Target, a DUF2170 domain-containing protein from Halomonas: MNTQTRLEAVKYSVEQSELTWPSADITLDQDNDSLVFTLKDYGDLPVTLTHCEQEWLVMTEVAPTSAVENINAFNDALLRLGMTLPLVSVGIHTLGDEDYYVVYGQLFADCKLEAISAEVEACAQAALEIADLIG

Starting minibinder: GPTFKERVLGNLLVEAVKSDDLTVKRVAVRYIEKKFPDSLEAIFAQAAEQAGGSAEEYRRKFEELKAEVEQ

The two are predicted to dock like this:
């Protein structure tokens, strides 16, 4: 089964699910082989779901690293507190010509839909928490 | 015994107290107080266990950090 078919199946399953689910518009981004969850209750925060070989990657951008005055001190603090963020990790990812703080999590490719739902919301919550620490 | 998160946050507090950097101090104070307000005493006890002293001393140090980052 190719990546697009797997993503379409997930989108359909989420849309038909009886699970409690964060309110989101779900868009298939074919160019990037991803689903984008635009979370209405999180200020339209986009959270992406991408299929990698044997896992799902759930990720959202927090802020450019240039938003932080002392990046070395802030990164040290983030690495320490990051172990308390449920279900997610913190990273730096280059997008275009800027580095961004991101939050992300990885799930087995055959995980239950509930795990994807929990991961999407965990990323959103952590992103808002880290953004607050930056602000 | 103490939870994993309490041990981590106790360590974060010890590092914030030792640091000369206001960013480290501000992050630690904001994160601990906003996210874990019901765990403060356990976090102070963990800081004391890790670095010496008492939970009472770390309560006072935490209040001093809050005042410092407010300036």
């Amino acid at each position: 089964m190719n990546t697009q078919t797997r993503l379409e199946a997930v989108k359909y399953s989420v849309e038909q699910s009886e699970l409690t689910w964060p309110s989101a518009d779900i868009t298939l981004d074919q160019d990037n082989d991803s689903l984008v969850f635009t979370l209405k209750d999180y200020g339209d925060l986009p959270v992406t779901l991408t299929h990698c070989e044997q896992e799902w990657l759930v990720m959202t951008e927090v802020a450019p690293t240039s938003a932080v005055e002392n990046i070395n001190a802030f990164n040290d603090a983030l690495l320490r507190l990051g172990m308390t963020l449920p279900l997610v990790s913190v990273g730096i990812h280059t997008l275009g010509d800027e580095d961004y703080y991101v939050v992300y999590g990885q799930l087995f490719a055959d995980c239950k839909l509930e795990a994807i739902s929990a991961e999407v919301e965990a990323c959103a919550q952590a992103a808002l928490e880290i953004a607050d620490l930056i602000g | 015994g103490p939870t994993f998160k309490e041990r981590v946050l106790g360590n974060l507090l010890v590092e914030a107290v030792k640091s000369d950097d206001l960013t480290v101090k501000r992050v630690a104070v904001r994160y601990i107080e906003k996210k874990f307000p019901d765990s403060l005493e356990a976090i102070f006890a963990q800081a004391a266990e890790q670095a010496g002293g008492s939970a009472e001393e770390y309560r006072r140090k935490f209040e001093e950090l809050k005042a410092e980052v407010e300036q």

All structures and binding effects described here are computed, not measured.

## Step 1: R30K+Y31L

Q: Binder Arg30 hydrogen-bonds to the backbone of target Asp132. Binder Tyr31, next along helix 2, rests against target Leu81, Leu85 and Leu133 and hydrogen-bonds to Thr84. After R30K+Y31L, how well is the binder predicted to bind?

A: Probably far less well than before, so the starting design remains the parent. The variant cannot be placed reliably on the target, and either change could be responsible.

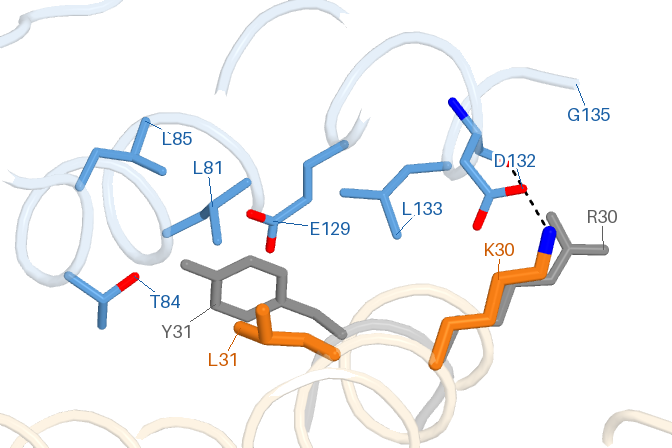
R30K+Y31L near target Leu81, Thr84, Asp132 and Leu133, with old side chains gray, new ones orange and target residues blue. Throughout, dashed lines are the polar contacts of just the one model drawn; the description keeps to bonds found in a majority of the models.

## Step 2: V24R+Y31P

Q: On binder helix 2, Val24 touches target Ala73, while Tyr31 meets the target's leucines and Thr84. Would V24R+Y31P bind better or worse than the parent?

A: Far worse, by prediction, and the parent stays. No dependable binding arrangement emerges. Proline removes the aromatic ring and may distort the helix, although arginine's share of the loss is unknown.

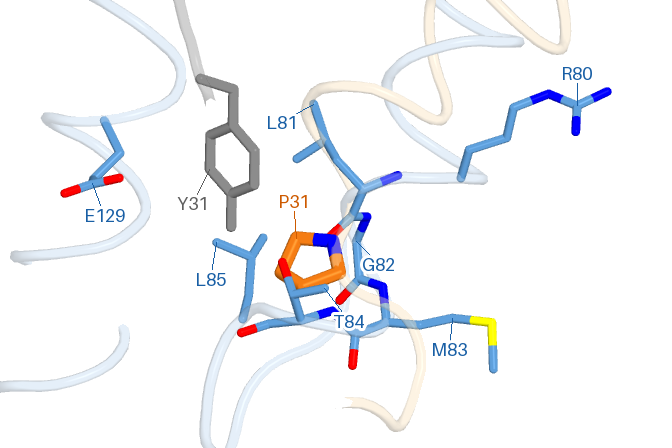
Y31P, with the variant laid onto the parent's pose, near target Leu81, Thr84 and Leu85.

## Step 3: R30Y+F36M

Q: Binder Arg30 bonds to the backbone of target Asp132, and the binder's loop residue Phe36 just grazes target Thr84. For someone deciding whether to order R30Y+F36M, how does it compare with the parent?

A: Predicted binding drops sharply, and neither change is kept. The modelled complex is too uncertain for its contacts to explain why.

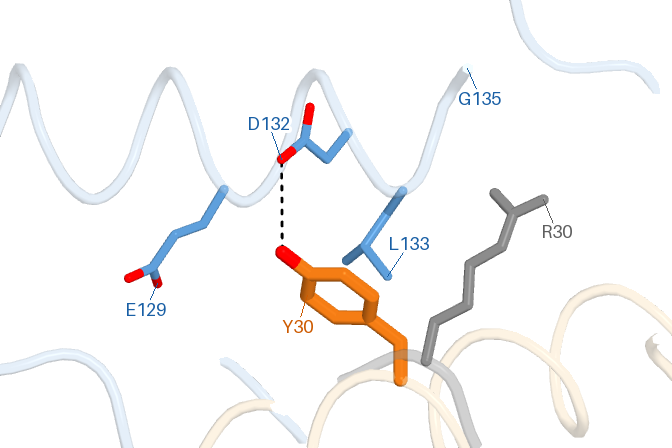
R30Y beside target Glu129, Asp132 and Leu133.

## Step 4: K34V

Q: Lys34, on binder helix 2, forms a salt bridge with target Asp132. What verdict would you give K34V?

A: Neutral; predicted binding is about flat, and the parent stays. Valine makes no lasting target contact, and binder Arg30 also loses its hydrogen bond to the backbone of target Asp132. These polar links may add little net benefit, as often happens where water competes for them.

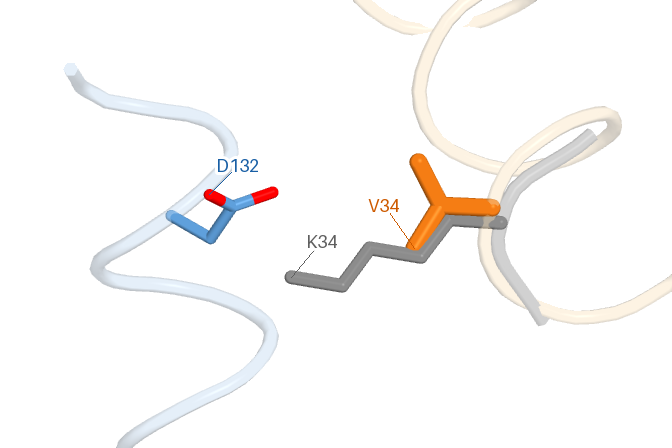
K34V beside target Asp132.

## Step 5: V8Y+K35N

Q: Val8, on binder helix 1, lies against target Met83 and Thr84. Binder Lys35 touches target Glu129 and forms a salt bridge with it. Any binding penalty from V8Y+K35N?

A: None to speak of is predicted, and no bonus either, so the parent stays. Binder Tyr8 keeps only target Met83, which binder Phe4 no longer touches. Target Glu129 now takes a hydrogen bond from binder Asn35 and a salt bridge from binder Lys34, so gains may offset losses.

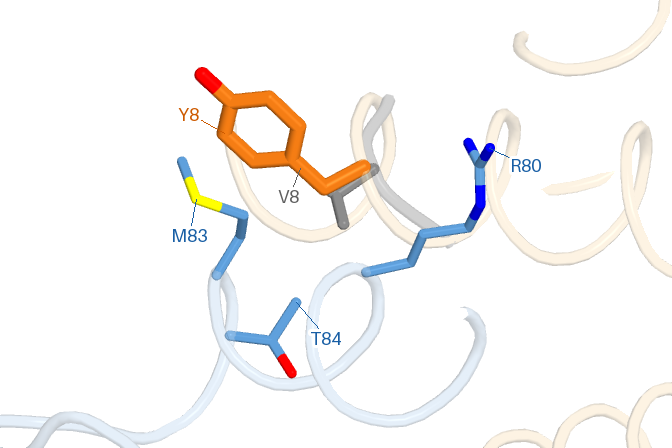
V8Y near target Arg80, Met83 and Thr84.

## Step 6: Y31L

Q: Binder Tyr31 contacts target Leu81, Leu85 and Leu133 and hydrogen-bonds to Thr84. Does Y31L alone leave affinity intact?

A: No, predicted affinity falls steeply, and tyrosine stays. The variant has no reliable placement. Leucine is hydrophobic but shorter, without a ring or hydroxyl, so this site seems to need more than a greasy side chain. This change alone could account for the loss in step 1.

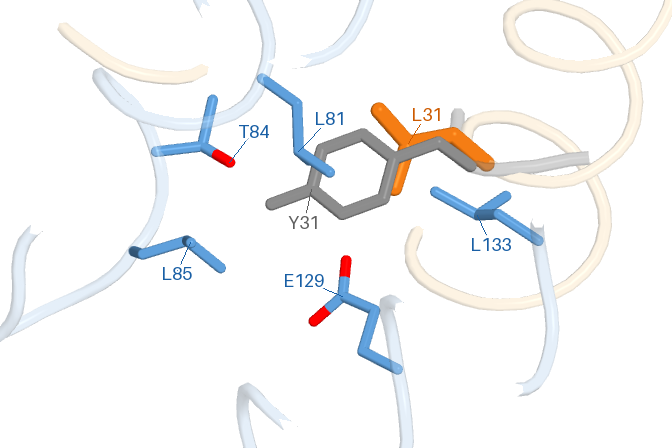
Y31L among target Leu81, Thr84, Leu85 and Leu133.

## Step 7: K5D+E15V

Q: On binder helix 1, Lys5 touches target Thr84 and hydrogen-bonds to its backbone. Binder Glu15 lies against target Arg80. How well is the binder expected to bind after K5D+E15V?

A: Probably better than before, and this variant becomes the parent. Binder Asp5 still touches target Thr84, without the hydrogen bond, and binder Val15 still meets target Arg80. Aspartate may suit the beginning of the helix, or valine the hydrocarbon stem of arginine, but their contributions cannot be separated.

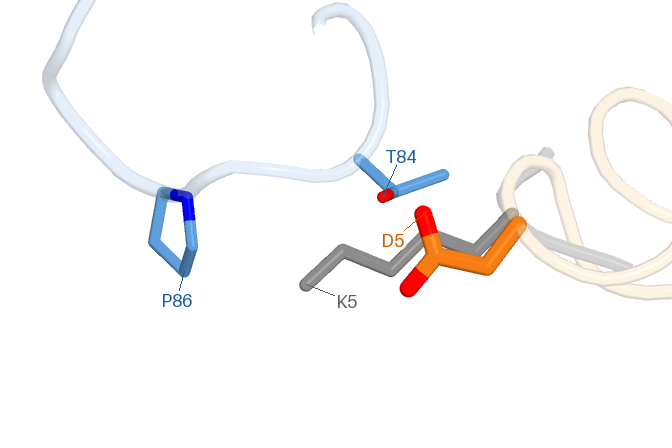
K5D near target Thr84 and Pro86.

## Step 8: F4V+D5A

Q: Binder Phe4 and Asp5 rest on target Met83 and Thr84, respectively. Would F4V+D5A bind better or worse than the parent?

A: Worse, according to the prediction, so the parent stays. Binder Val4 and Ala5 only brush those same partners. The smaller side chains probably leave this end of helix 1 loosely packed, though neither is tested alone.

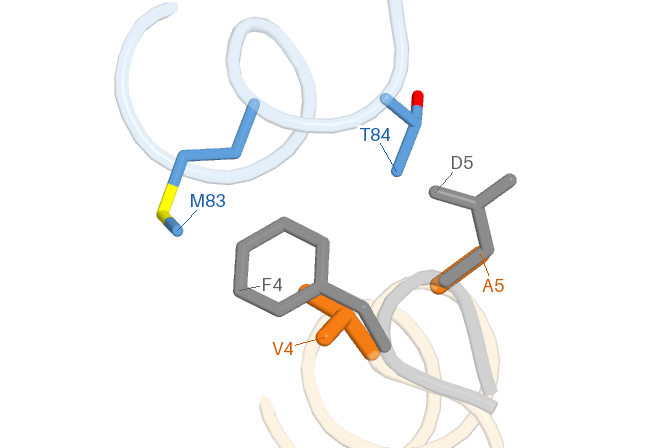
F4V+D5A beside target Met83 and Thr84.

## Step 9: Y31F+K35L

Q: In this parent, binder Tyr31 contacts target Leu81, Glu129 and Leu133 and hydrogen-bonds to Thr84. Binder Lys35 also touches target Glu129. Is Y31F+K35L a better or worse candidate to order?

A: Much worse; predicted binding drops heavily, and the parent stays. No trustworthy complex is modelled. Phenylalanine keeps the ring but lacks the hydroxyl, suggesting that the bond to target Thr84 matters. However, putting leucine beside the target's acidic Glu129 may also contribute.

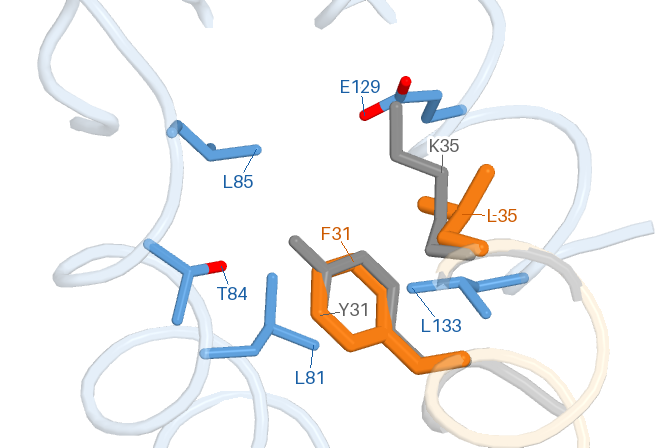
Y31F+K35L near target Leu81, Thr84, Glu129 and Leu133.

## Step 10: D5E+L9R

Q: Asp5 and Leu9, a turn apart on binder helix 1, both touch target Thr84. What is your verdict on D5E+L9R?

A: Unfavourable; predicted binding goes down, and the parent stays. Neither new side chain holds a target contact. Other contacts shift, with binder Leu12 reaching target Leu81 and binder Phe36 reaching target Thr84, but apparently do not compensate. Long, charged side chains may favour water over this small packing site.

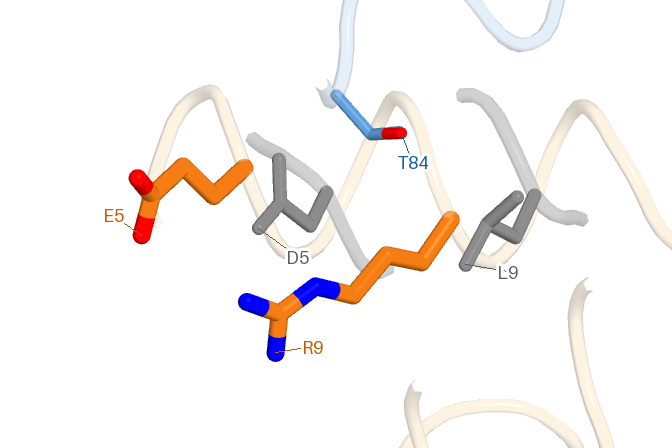
D5E+L9R beside target Thr84.

## Step 11: V24Y

Q: Val24, on binder helix 2, touches only target Ala73. Is there a binding penalty for V24Y?

A: None; the prediction is a bonus, and V24Y joins the parent. Tyrosine lies across target Ala73, Asp76 and Ala77 and hydrogen-bonds to Asp76 and Arg80. The gain plausibly comes from a longer side chain reaching parts of the target helix that valine misses.

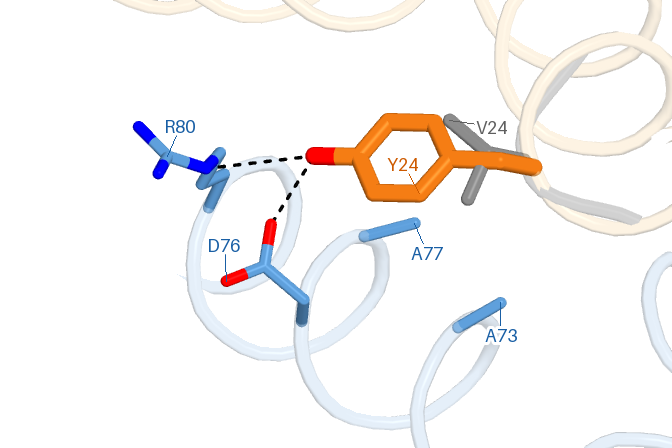
V24Y near target Ala73, Asp76, Ala77 and Arg80.

## Step 12: V27S

Q: Val27, on binder helix 2, nestles against target Phe74, Ala77 and Leu133. Does affinity hold up after V27S?

A: No, computed affinity drops a long way, and valine stays. Serine retains only the contact with target Phe74. A small polar side chain probably underfills this hydrophobic site and leaves its hydroxyl without a good partner.

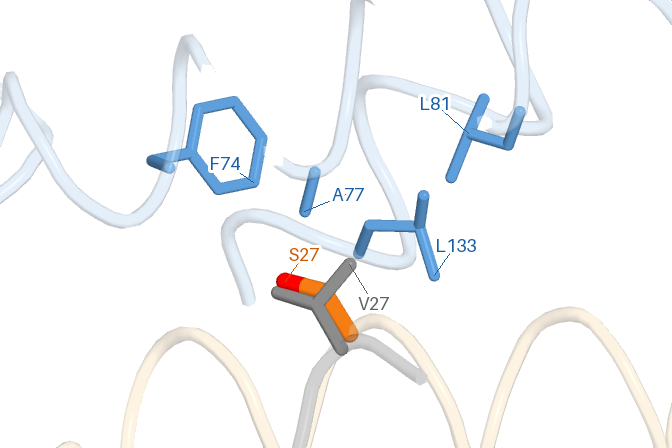
V27S among target Phe74, Ala77, Leu81 and Leu133.

## Step 13: V27L

Q: Binder Val27 again starts against target Phe74, Ala77 and Leu133. After V27L, how well is the binder predicted to bind?

A: Probably much less well, so the parent is unchanged. Leucine keeps target Phe74 and Ala77 but trades Leu133 for Leu81. Both serine and leucine lose target Leu133, which suggests that valine's compact, branched shape matters as well as its hydrophobicity.

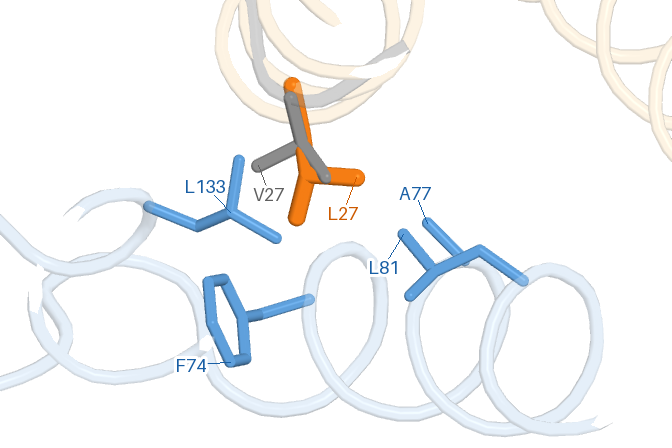
V27L among target Phe74, Ala77, Leu81 and Leu133.

## Step 14: Y24E

Q: Binder Tyr24 covers target Ala73, Asp76 and Ala77, with hydrogen bonds to Asp76 and Arg80. Would Y24E bind better or worse than the parent?

A: Neither; predicted binding is about the same, and tyrosine stays. Glutamate touches target Asp76 despite their like charges, and binder Thr23 picks up target Ala73. The contacts do not readily explain this tolerance. Reach may matter more here than tyrosine's ring or particular hydrogen bonds.

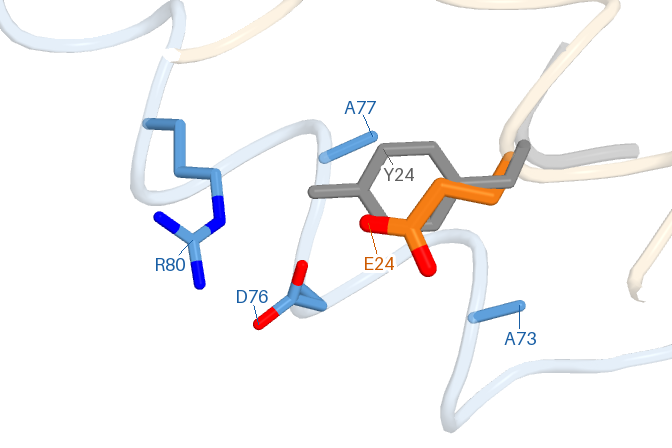
Y24E near target Ala73, Asp76, Ala77 and Arg80.

## Step 15: N11I+L65M

Q: Asn11, on binder helix 1, hydrogen-bonds to target Arg80. Leu65, on binder helix 4, has no lasting target contact. If you were choosing one to order, would N11I+L65M look better or worse than the parent?

A: Better; predicted binding improves, and both changes are carried forward. Binder Ile11 only skims target Arg80, binder Met65 makes no regular contact, and binder Arg30 gains a salt bridge with target Asp132. The benefit may be indirect, through the binder's own packing, and cannot be assigned to either change.

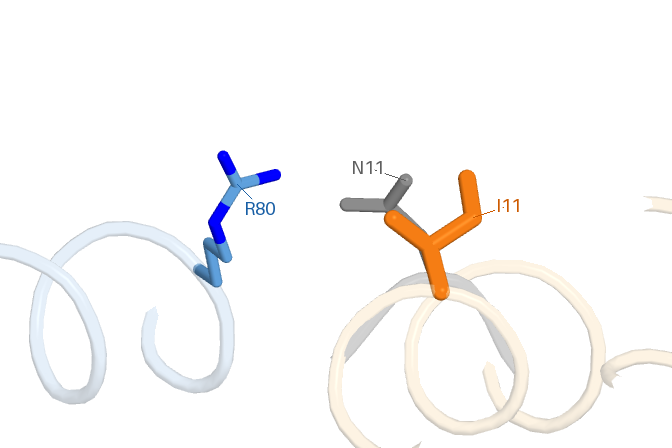
N11I beside target Arg80.

## Step 16: T23V+F62Y

Q: Thr23, on binder helix 2, touches target Phe74, while Phe62 on binder helix 4 has no consistent target partner. How would you judge T23V+F62Y?

A: Neutral; computed binding is roughly level, and the parent stays. Binder Val23 keeps target Phe74 and adds Glu69, and binder Tyr62 remains unengaged. Binder Arg30 loses its salt bridge with target Asp132. Valine's similarity to threonine in shape may explain why it is tolerated.

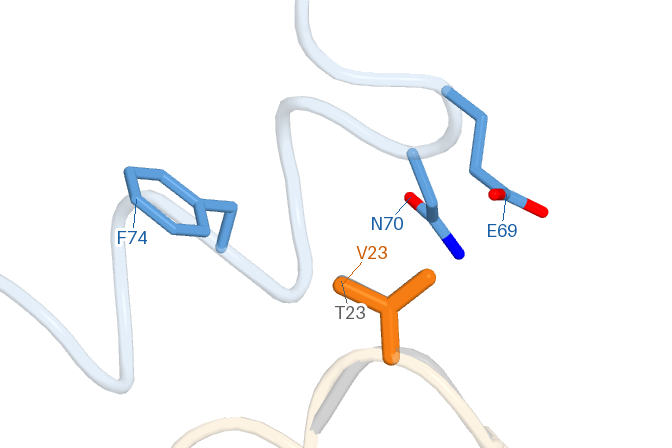
T23V near target Glu69, Asn70 and Phe74.

## Step 17: Y31L+K34H

Q: Binder Tyr31 meets target Leu81, Leu85, Leu133 and Thr84, and binder Lys34 forms a salt bridge with target Asp132. Does Y31L+K34H preserve affinity?

A: No, predicted affinity falls greatly, and the parent stays. Binder Leu31 keeps target Leu81 and Leu133 but loses Leu85 and the Thr84 hydrogen bond. Binder His34 scarcely reaches target Asp132, and binder Leu9 and Leu12 lose packing too. Given steps 4 and 6, removing the tyrosine is the likelier cause.

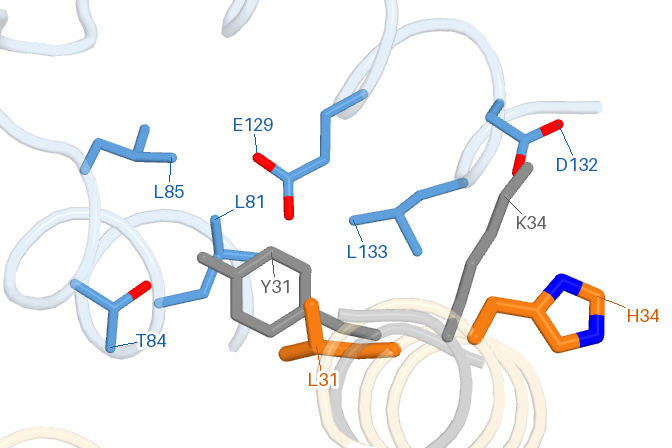
Y31L+K34H near target Leu81, Thr84, Leu85, Asp132 and Leu133.

## What the target wants

The best design comes from step 15 and carries K5D+N11I+E15V+V24Y+L65M. It is predicted to bind far better than the starting design.

Its sequence: GPTFDERVLGILLVVAVKSDDLTYKRVAVRYIEKKFPDSLEAIFAQAAEQAGGSAEEYRRKFEEMKAEVEQ

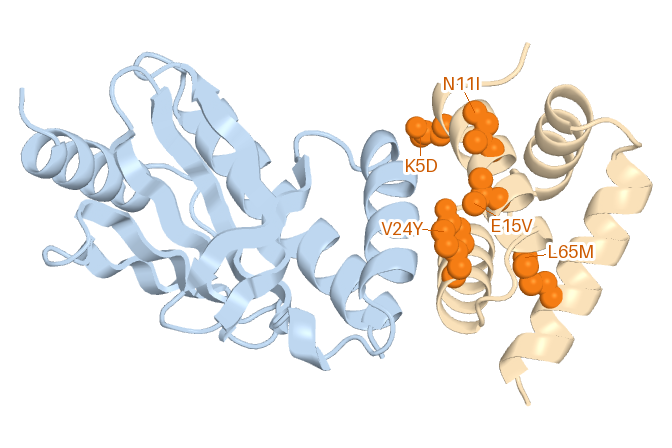
The whole final complex, with the target pale blue, the binder pale orange and side chains that differ from the start as orange spheres.

The predictions favour a close fit between binder helix 2 and the target's hydrophobic patch. Keep binder Val27 against target Phe74, Ala77 and Leu133, and binder Tyr31 against target Leu81, Leu85 and Leu133, with its hydrogen bond to Thr84. Every variant that alters either position fares far worse, even with a conservative replacement. At binder position 24, they favour a side chain that reaches target Asp76: tyrosine improves on valine, and glutamate does about as well as tyrosine.

On binder helix 1, the predictions favour Phe4, Asp5 and Leu9 around target Met83 and Thr84, along with hydrophobic residues at binder positions 11 and 15, though all this evidence comes from paired changes. They argue against shrinking positions 4 and 5 together, or placing long, charged residues at both 5 and 9.

The salt bridges from binder Lys34 and Lys35 appear more negotiable. Binder Arg30 is safer kept, since it is never changed alone and both variants that replace it fare poorly. Above all, the predictions favour preserving the exact side chains at binder positions 27 and 31 while adjusting the residues around them.